# Reading side-chain swaps in a minibinder for GrpE

The target is protein GrpE from the Patescibacteria group, possibly a single domain of it.

Target sequence: MKNSIKQVTELEAKWKRAVADYRNLERRVNDQQQALVKFANAMLIEKLLAIGDDLERANDHLKDTGLKLIIERFKNILKSEGVDMIETQDKEFDPQVMECVDMIAGAKNQVVKVTLPGYTLNGKVLRPAKVLVGKGGR

Starting minibinder sequence: PSPSFIRRVNAVEEFLRETDRTDPDAKRELLALLARVRAAGTEEAIERYKERVRRMYRAARDKNNRRVYRNTVAMLEIN

Computed backbone of the complex, before any changes:
């Protein structure tokens, strides 16, 4: 009787460990699958950003209301896929999400101008913003 | 060394340590060289470091590595 109770206890402990291991593996697989889904389109989205840049440049010249609406629709689709524009207006230079392509006259370490907008995909930098940074005065 | 020297070197060190999408061998090299610049304490050492980083930039193809190198040089130029 005592040996049988010990065997049941030991088998139950092994079973609980196996269940815990399975749950941990299942969680890890689900997390990996969600990450693959979140970033599966990263390469395609990066290519589409170049088209978005071209559309913006075209409308800077054309100033067409119809094209403006198409550009906003395009940006909204990108946002629905987890793409967010990196904020640069009135910001200090942040080397983690921005690239300083030159320094010009302006307030020390401040973003003076954005030469290319930057974007994140689900919180990770997909393309840094390219900026001109203020040299500061003496 | 001047306060500007200390500030610039500290800022670059912090940036390099926080950056996580960079070639780890390049990151380790840049940090080791920066430690030598800090020990030297001279603007000449900063200028030699910047030139080495510019060579790494010209050789690099990866966008994130190029960003890191370009930003490193820019941060050392901001007084």
């Amino acid at each position: 009787m005592k040996n049988s109770i010990k065997q049941v206890t030991e088998l139950e402990a092994k079973w609980k460990r196996a269940v815990a291991d399975y749950r941990n593996l299942e969680r890890r697989v689900n997390d990996q699958q969600q990450a693959l889904v979140k970033f599966a389109n990263a390469m395609l989205i990066e290519k589409l950003l170049a088209i978005g840049d071209d559309l913006e440049r075209a409308n800077d010249h054309l100033k067409d209301t119809g094209l403006k609406l198409i550009i906003e629709r395009f940006k909204n689709i990108l946002k629905s896929e987890g793409v967010d524009m990196i904020e640069t207006q009135d910001k200090e230079f942040d080397p983690q999400v921005m690239e300083c392509v030159d320094m010009i006259a302006g307030a020390k370490n401040q973003v003076v101008k954005v030469t290319l907008p930057g974007y994140t995909l689900n919180g990770k930098v997909l393309r840094p913003a390219k900026v001109l940074v203020g040299k500061g005065g003496r | 060394p001047s306060p500007s020297f200390i500030r610039r070197v500290n800022a670059v060190e912090e940036f390099l340590r926080e950056t996580d999408r960079t070639d780890p061998d390049a990151k380790r090299e840049l940090l080791a060289l920066l430690a030598r610049v800090r020990a030297a304490g001279t603007e000449e050492a900063i200028e030699r470091y910047k030139e080495r980083v510019r060579r790494m930039y010209r050789a690099a193809r990866d966008k994130n590595n190029r960003r890191v190198y370009r930003n490193t040089v820019a941060m050392l130029e901001i007084n």

All structures and outcomes here are computed predictions, and none has been tested by experiment.

## 1. Phe15Val

What happens when Phe15, in the binder's first helix, shrinks to valine?

The variant ranks worse than the reference, meaning the best design so far, which here is the starting one. Phe15 packs against the target's loop residues Pro95 and Gln96 and makes a backbone hydrogen bond to Gln96. Valine keeps only the contact with Pro95. Aromatic rings stack well on proline, and a short, branched side chain probably covers this loop less well.

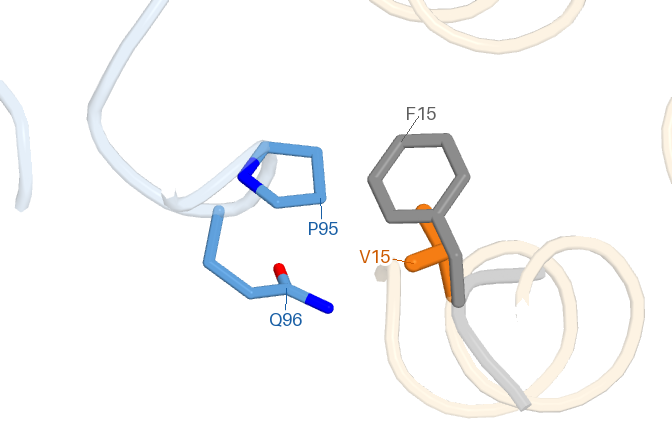
Phe15Val is shown beside Pro95 and Gln96, with the old side chain in gray, the new one in orange and the target's residues in blue. Throughout, dashed lines are the polar contacts of just the one model drawn; the text goes by what most predictions agree on, which may be fewer bonds.

## 2. Arg70Tyr

Can tyrosine stand in for Arg70 in the binder's fourth helix?

This swap is predicted to be very harmful. Arg70 lies along the target's Glu99, Cys100 and Val101 and forms a salt bridge with Glu99. The tyrosine variant cannot be placed reliably on the target, so its contacts are unknown. A stiff, bulky ring may be a poor way to meet that acidic side chain.

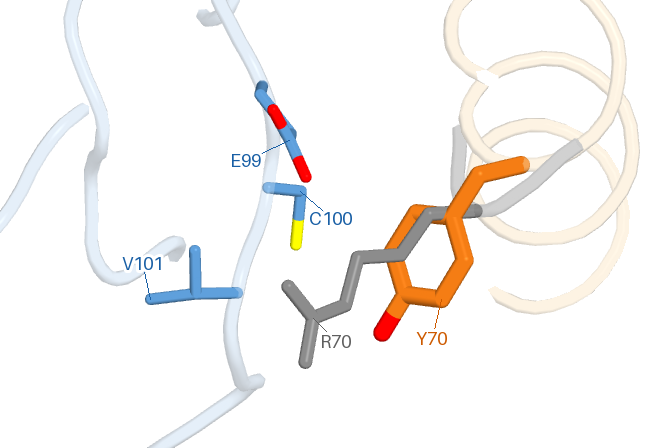
Arg70Tyr is shown with the target's Glu99, Cys100 and Val101.

## 3. Glu77Trp

How does tryptophan fare at position 77, near the end of the binder's fourth helix?

It is predicted to be deleterious. Both glutamate and tryptophan rest against the target's Met103, so the larger ring finds no new partner. Methionine would seem a natural neighbor for it, and the contacts do not explain the drop.

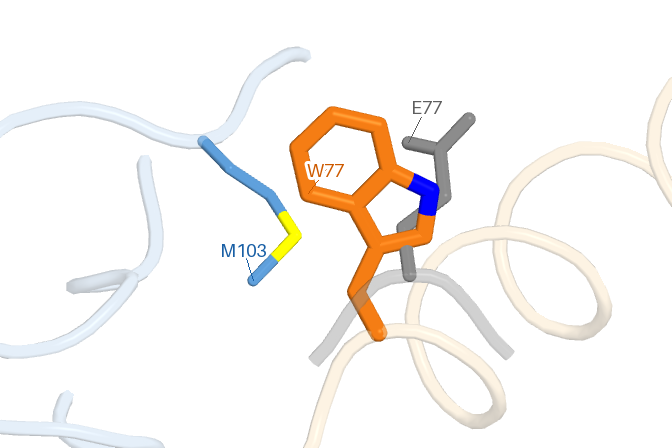
Glu77Trp is shown next to the target's Met103.

## 4. Phe15Ile/Arg21Tyr/Arg70His

What follows from changing the binder's first helix, the loop after it and the fourth helix together?

The variant ranks far worse. In the reference, Phe15 covers the target's Pro95 and Gln96, Arg21 hydrogen-bonds to the backbone of its Val125, and Arg70 pairs with its Glu99. The swaps put all of these at risk, and no dependable binding arrangement emerges. The blame cannot be assigned to any one of them.

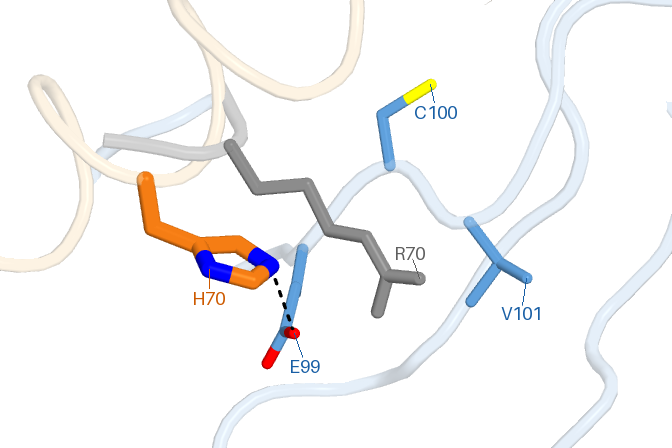
Arg70His is shown with the target's Glu99, Cys100 and Val101.

## 5. Arg67Met

What is the effect of methionine in place of Arg67, in the binder's fourth helix?

The swap is predicted to be helpful, and this variant becomes the reference. Arg67 hydrogen-bonds to the backbone of the target's Pro95 and Gln96 and packs against Gln96, Glu99 and Pro128. Methionine gives up the hydrogen bonds and retains the packing on Glu99 and Pro128. A plausible reading is that an uncharged side chain suits this patch, since partly burying a charge can cost more than its hydrogen bonds repay.

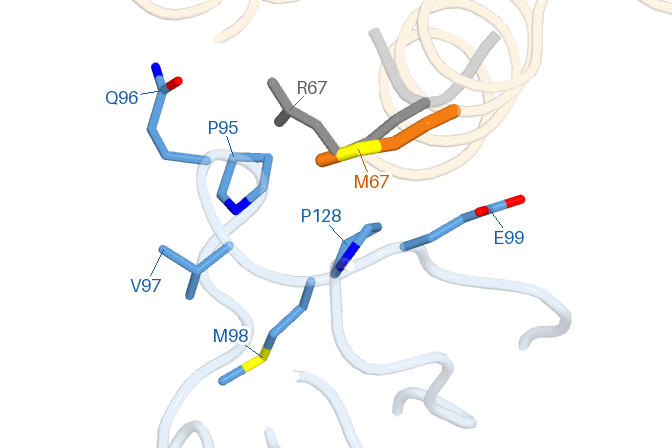
Arg67Met is shown with the target's Pro95 to Glu99 stretch and Pro128.

## 6. Phe15Leu/Ala74Lys/Glu77His

How does the binder respond to leucine in its first helix plus lysine and histidine in its fourth?

The combination is predicted to be strongly deleterious. Beforehand, Phe15 sits on the target's Pro95 and Gln96, Ala74 sits on its Cys100, and Glu77 only grazes its Met103. Afterward, the binder's placement is too uncertain to read. A long, charged lysine could be awkward where alanine fits, but this variant does not isolate that effect.

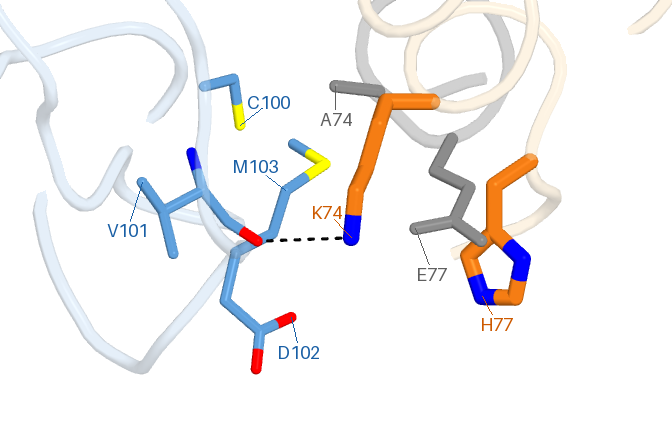
Ala74Lys and Glu77His are shown along the target's Cys100, Val101, Asp102 and Met103.

## 7. Ala74Phe

What does a phenyl ring do at position 74 of the binder's fourth helix?

The variant ranks worse. Alanine touches the target's Cys100, while phenylalanine also reaches Phe93, Met103 and Val133. Elsewhere, the binder's Arg21 gains packing on the target's Val125, but the binder's Lys63 loses its salt bridge to the target's Glu46. The ring may nudge the helix out of position, so that extra local packing comes at a cost farther away.

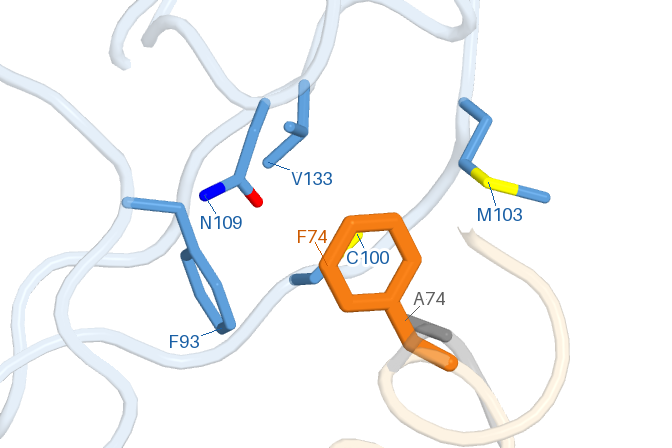
Ala74Phe is shown among the target's Phe93, Cys100, Met103, Asn109 and Val133.

## 8. Val73Ile

Does it matter if Val73, in the binder's fourth helix, grows to isoleucine?

The swap is predicted to be neutral, and the reference stays as it is. Neither side chain makes lasting contact with the target, which probably explains why an extra methylene matters so little. The binder's Arg21 picks up packing on the target's Val125, with no evident benefit.

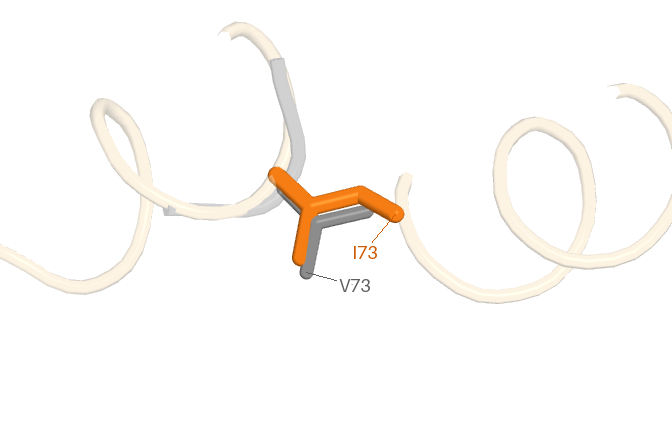
Val73Ile is shown with no target residue near enough to be drawn.

## 9. Phe15Trp/Asn71Asp/Ala74Leu

What comes of enlarging binder positions 15 and 74 while making position 71 acidic?

This variant ranks far worse. In the reference, Asn71 packs against the target's Phe93 and Pro95 and hydrogen-bonds to the backbone of Pro95, Met98 and Cys100. The binder's Phe15 and Ala74 cover the same stretch of target. The variant yields no trustworthy complex. Aspartate lacks the amide group that lets asparagine donate hydrogen bonds, a possible cause, although the two larger side chains may also contribute.

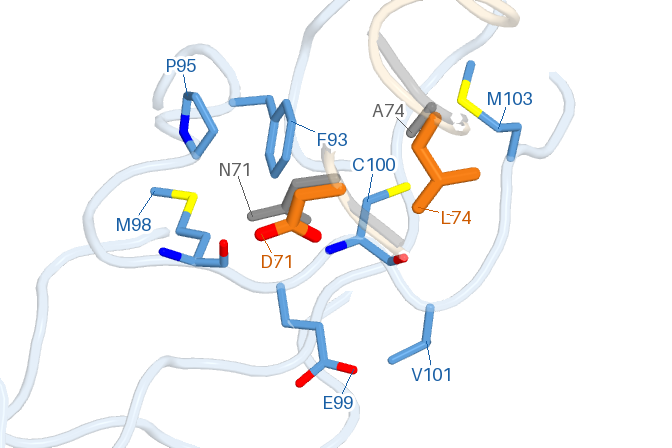
Asn71Asp and Ala74Leu are overlaid on the earlier design's pose, near the target's Phe93, Pro95, Met98 and Cys100.

## 10. Arg21Asp/Asn64Asp/Met67Arg

How do two new aspartates and a return to arginine at binder position 67 play out?

Together they are predicted to be harmful. Asp21 loses the hydrogen bond that Arg21 makes to the target's Val125 backbone, and position 64 has no persistent target contact either way. Arg67 recovers its hydrogen bonds to the backbone of the target's Pro95 and Gln96 while packing on Glu99 and Pro128. The result agrees with the earlier preference for methionine, but the three effects cannot be separated.

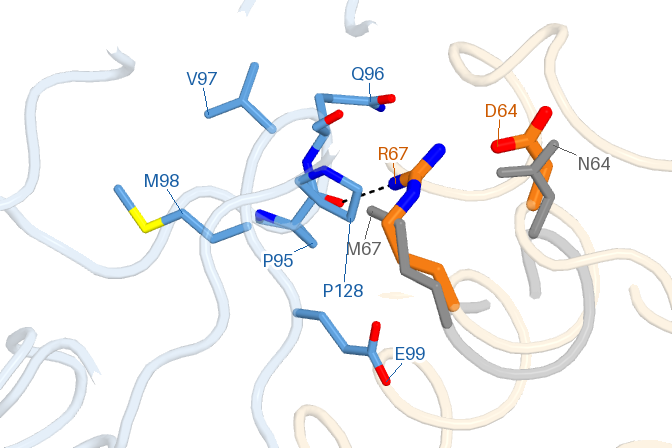
Met67Arg and Asn64Asp are shown with the target's Pro95 to Glu99 stretch and Pro128.

## 11. Phe15Leu

What does leucine do at position 15 of the binder's first helix when it is the only swap?

It is predicted to be very harmful. Like valine, leucine keeps the contact with the target's Pro95 and loses Gln96, while the binder's Arg21 gains packing on the target's Val125. These small shifts hardly account for so large a drop, but they suggest that hydrophobicity alone cannot replace the phenyl ring. This swap may also be enough to explain variant 6.

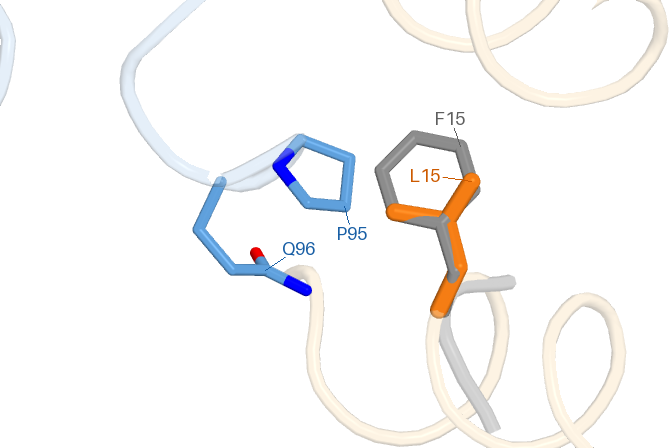
Phe15Leu is shown beside the target's Pro95 and Gln96.

## 12. Arg7Leu

What happens when Arg7, early in the binder's first helix, becomes leucine?

The variant ranks worse. Arg7 lies near the target's Lys108, a pairing of like charges, and leucine makes no regular contact with the target. Removing the repulsion might be expected to help, so the contacts leave this outcome unexplained.

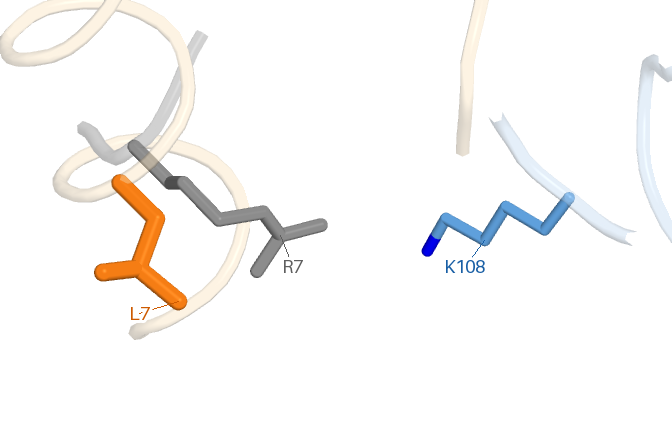
Arg7Leu is shown near the target's Lys108.

## 13. Met67Trp

How does tryptophan compare with methionine at position 67 of the binder's fourth helix?

It is predicted to be harmless but no better, so Met67 stays. Tryptophan keeps the packing on the target's Glu99 and Pro128, spreads onto Gln96, Val97, Met98 and Val125, and hydrogen-bonds to the backbone of Pro95 and Met98. The site appears to have room for a large uncharged side chain, though the broader contact brings no predicted gain.

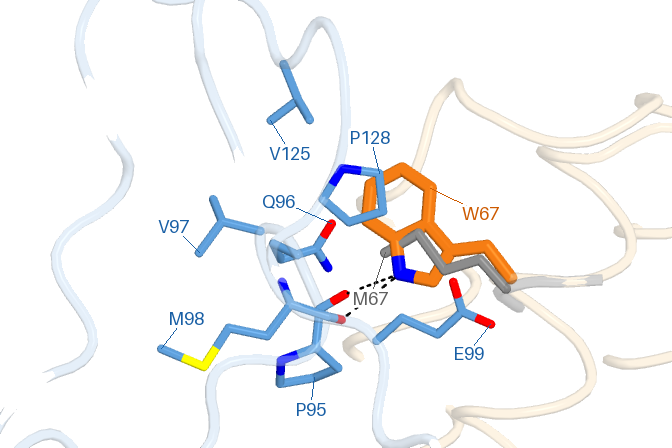
Met67Trp is shown with the target's Pro95 to Glu99 stretch, Val125 and Pro128.

## 14. Asn71Met

Can methionine take the place of Asn71 in the binder's fourth helix?

The swap is predicted to be severely deleterious. The variant has no well-defined position on the target. Asparagine's amide can both donate and accept hydrogen bonds, which suits the exposed backbone of the target's Pro95, Met98 and Cys100. Methionine cannot reproduce that pattern, and neither can the aspartate of variant 9, so this amide is probably an anchor for the interface.

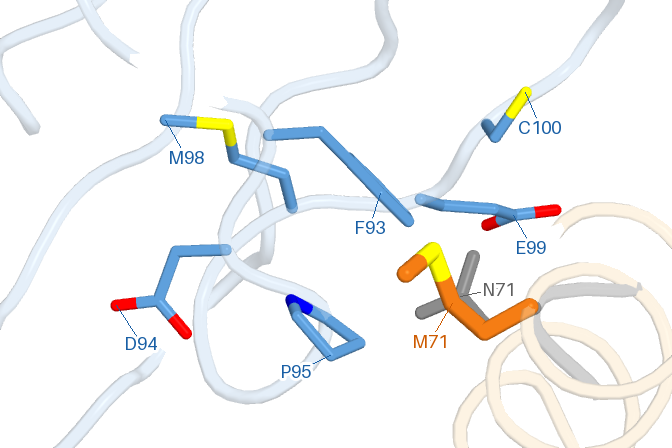
Asn71Met is overlaid on the earlier design's pose, near the target's Phe93, Pro95, Met98 and Cys100.

## 15. Glu18Lys/Met67Tyr/Arg70Asn

What results from lysine in the binder's first helix together with tyrosine and asparagine in its fourth?

The variant ranks better and becomes the reference, with all three swaps carried forward. Lys18 packs against the target's Gln96, which Glu18 only brushes. Tyr67 keeps the packing on the target's Glu99 and Pro128, adds Met98, and hydrogen-bonds to the backbone of Pro95 and Gln96. Asn70 trades arginine's salt bridge and packing for a hydrogen bond to the target's Glu99.

Elsewhere, the binder's Arg21 gains a hydrogen bond to the target's Leu126 backbone, and Phe15 loses touch with Gln96. Tyrosine may help by offering hydrogen bonds without a charge, but no single swap can be credited. The salt bridge at position 70 is evidently dispensable in this setting.

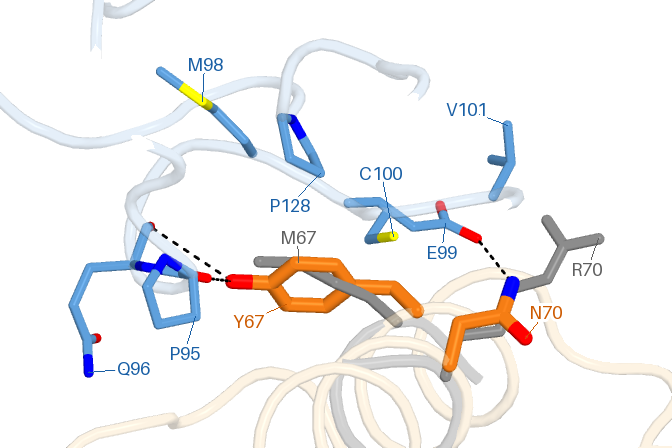
Met67Tyr and Arg70Asn are shown with the target's Pro95, Gln96, Met98, Glu99 and Pro128.

## 16. Asn70Asp/Glu77Leu/Ile78Pro

What is the effect of aspartate and leucine in the binder's fourth helix, with proline just beyond it?

The set is predicted to be very harmful. Asp70 puts a negative charge near the target's Glu99, where Asn70 has a hydrogen bond. Leu77 packs against the target's Met103, but Pro78 gives up isoleucine's hold on Met103, Lys108 and Asn109. The binder's Tyr67 and Asn71 also lose their packing on the target's Met98 and Phe93, respectively. Repulsion and lost packing are both plausible causes.

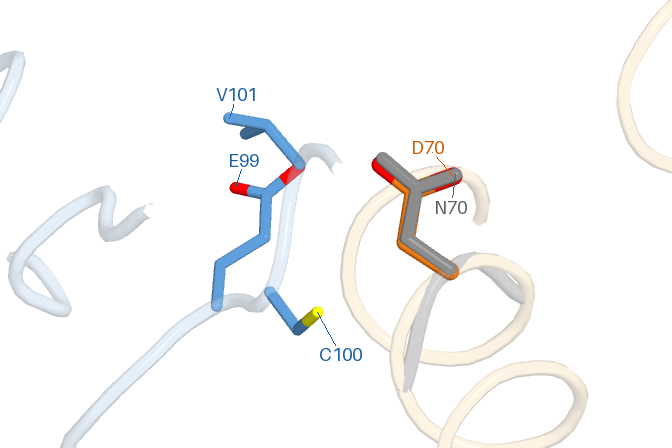
Asn70Asp is shown with the target's Glu99, Cys100 and Val101.

## The resulting design and what GrpE wants

The best design is variant 15, which differs from the start by Glu18Lys/Arg67Tyr/Arg70Asn. It ranks far better than the starting design, and its interface is predicted with confidence.

Final sequence: PSPSFIRRVNAVEEFLRKTDRTDPDAKRELLALLARVRAAGTEEAIERYKERVRRMYRAARDKNNRYVYNNTVAMLEIN

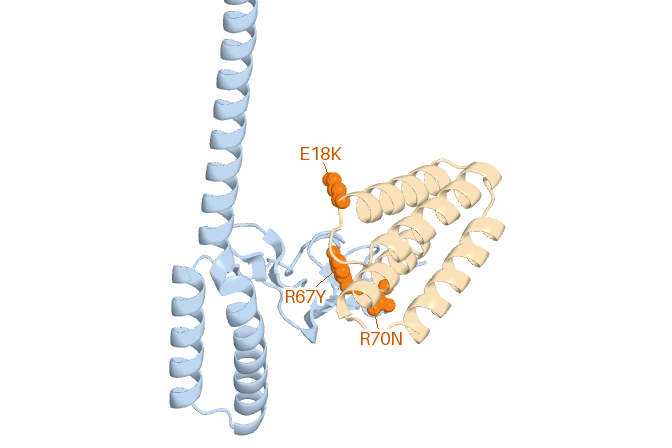
The whole final complex is shown with the target in pale blue, the binder in pale orange and the side chains that differ from the start as orange spheres.

The predictions favor a binder that grips the target from Phe93 to Cys100. At the center, they favor the amide of binder Asn71 against the target's backbone and the ring of binder Phe15 on its Pro95. Binder position 67 does best with an uncharged side chain that packs on the target's Glu99 and Pro128, whether methionine, tryptophan or, in the best combination, tyrosine. Position 70 appears to need a hydrogen-bond donor suited to Glu99, such as arginine or asparagine, and position 74 favors a small alanine against Cys100.

Around this core, the best design has Lys18 on the target's Gln96, Arg21 on its Val125 and Leu126 backbone, Lys63 paired with its Glu46, and Ile78 against its Met103, Lys108 and Asn109. None of these is tested alone.

The predictions argue against aliphatic replacements for binder Phe15, loss of the Asn71 amide, leucine at position 7, and the bulky rings tried at 70, 74 and 77. On the weaker evidence of combined swaps, they also disfavor an acid facing the target's Glu99 and proline at binder position 78.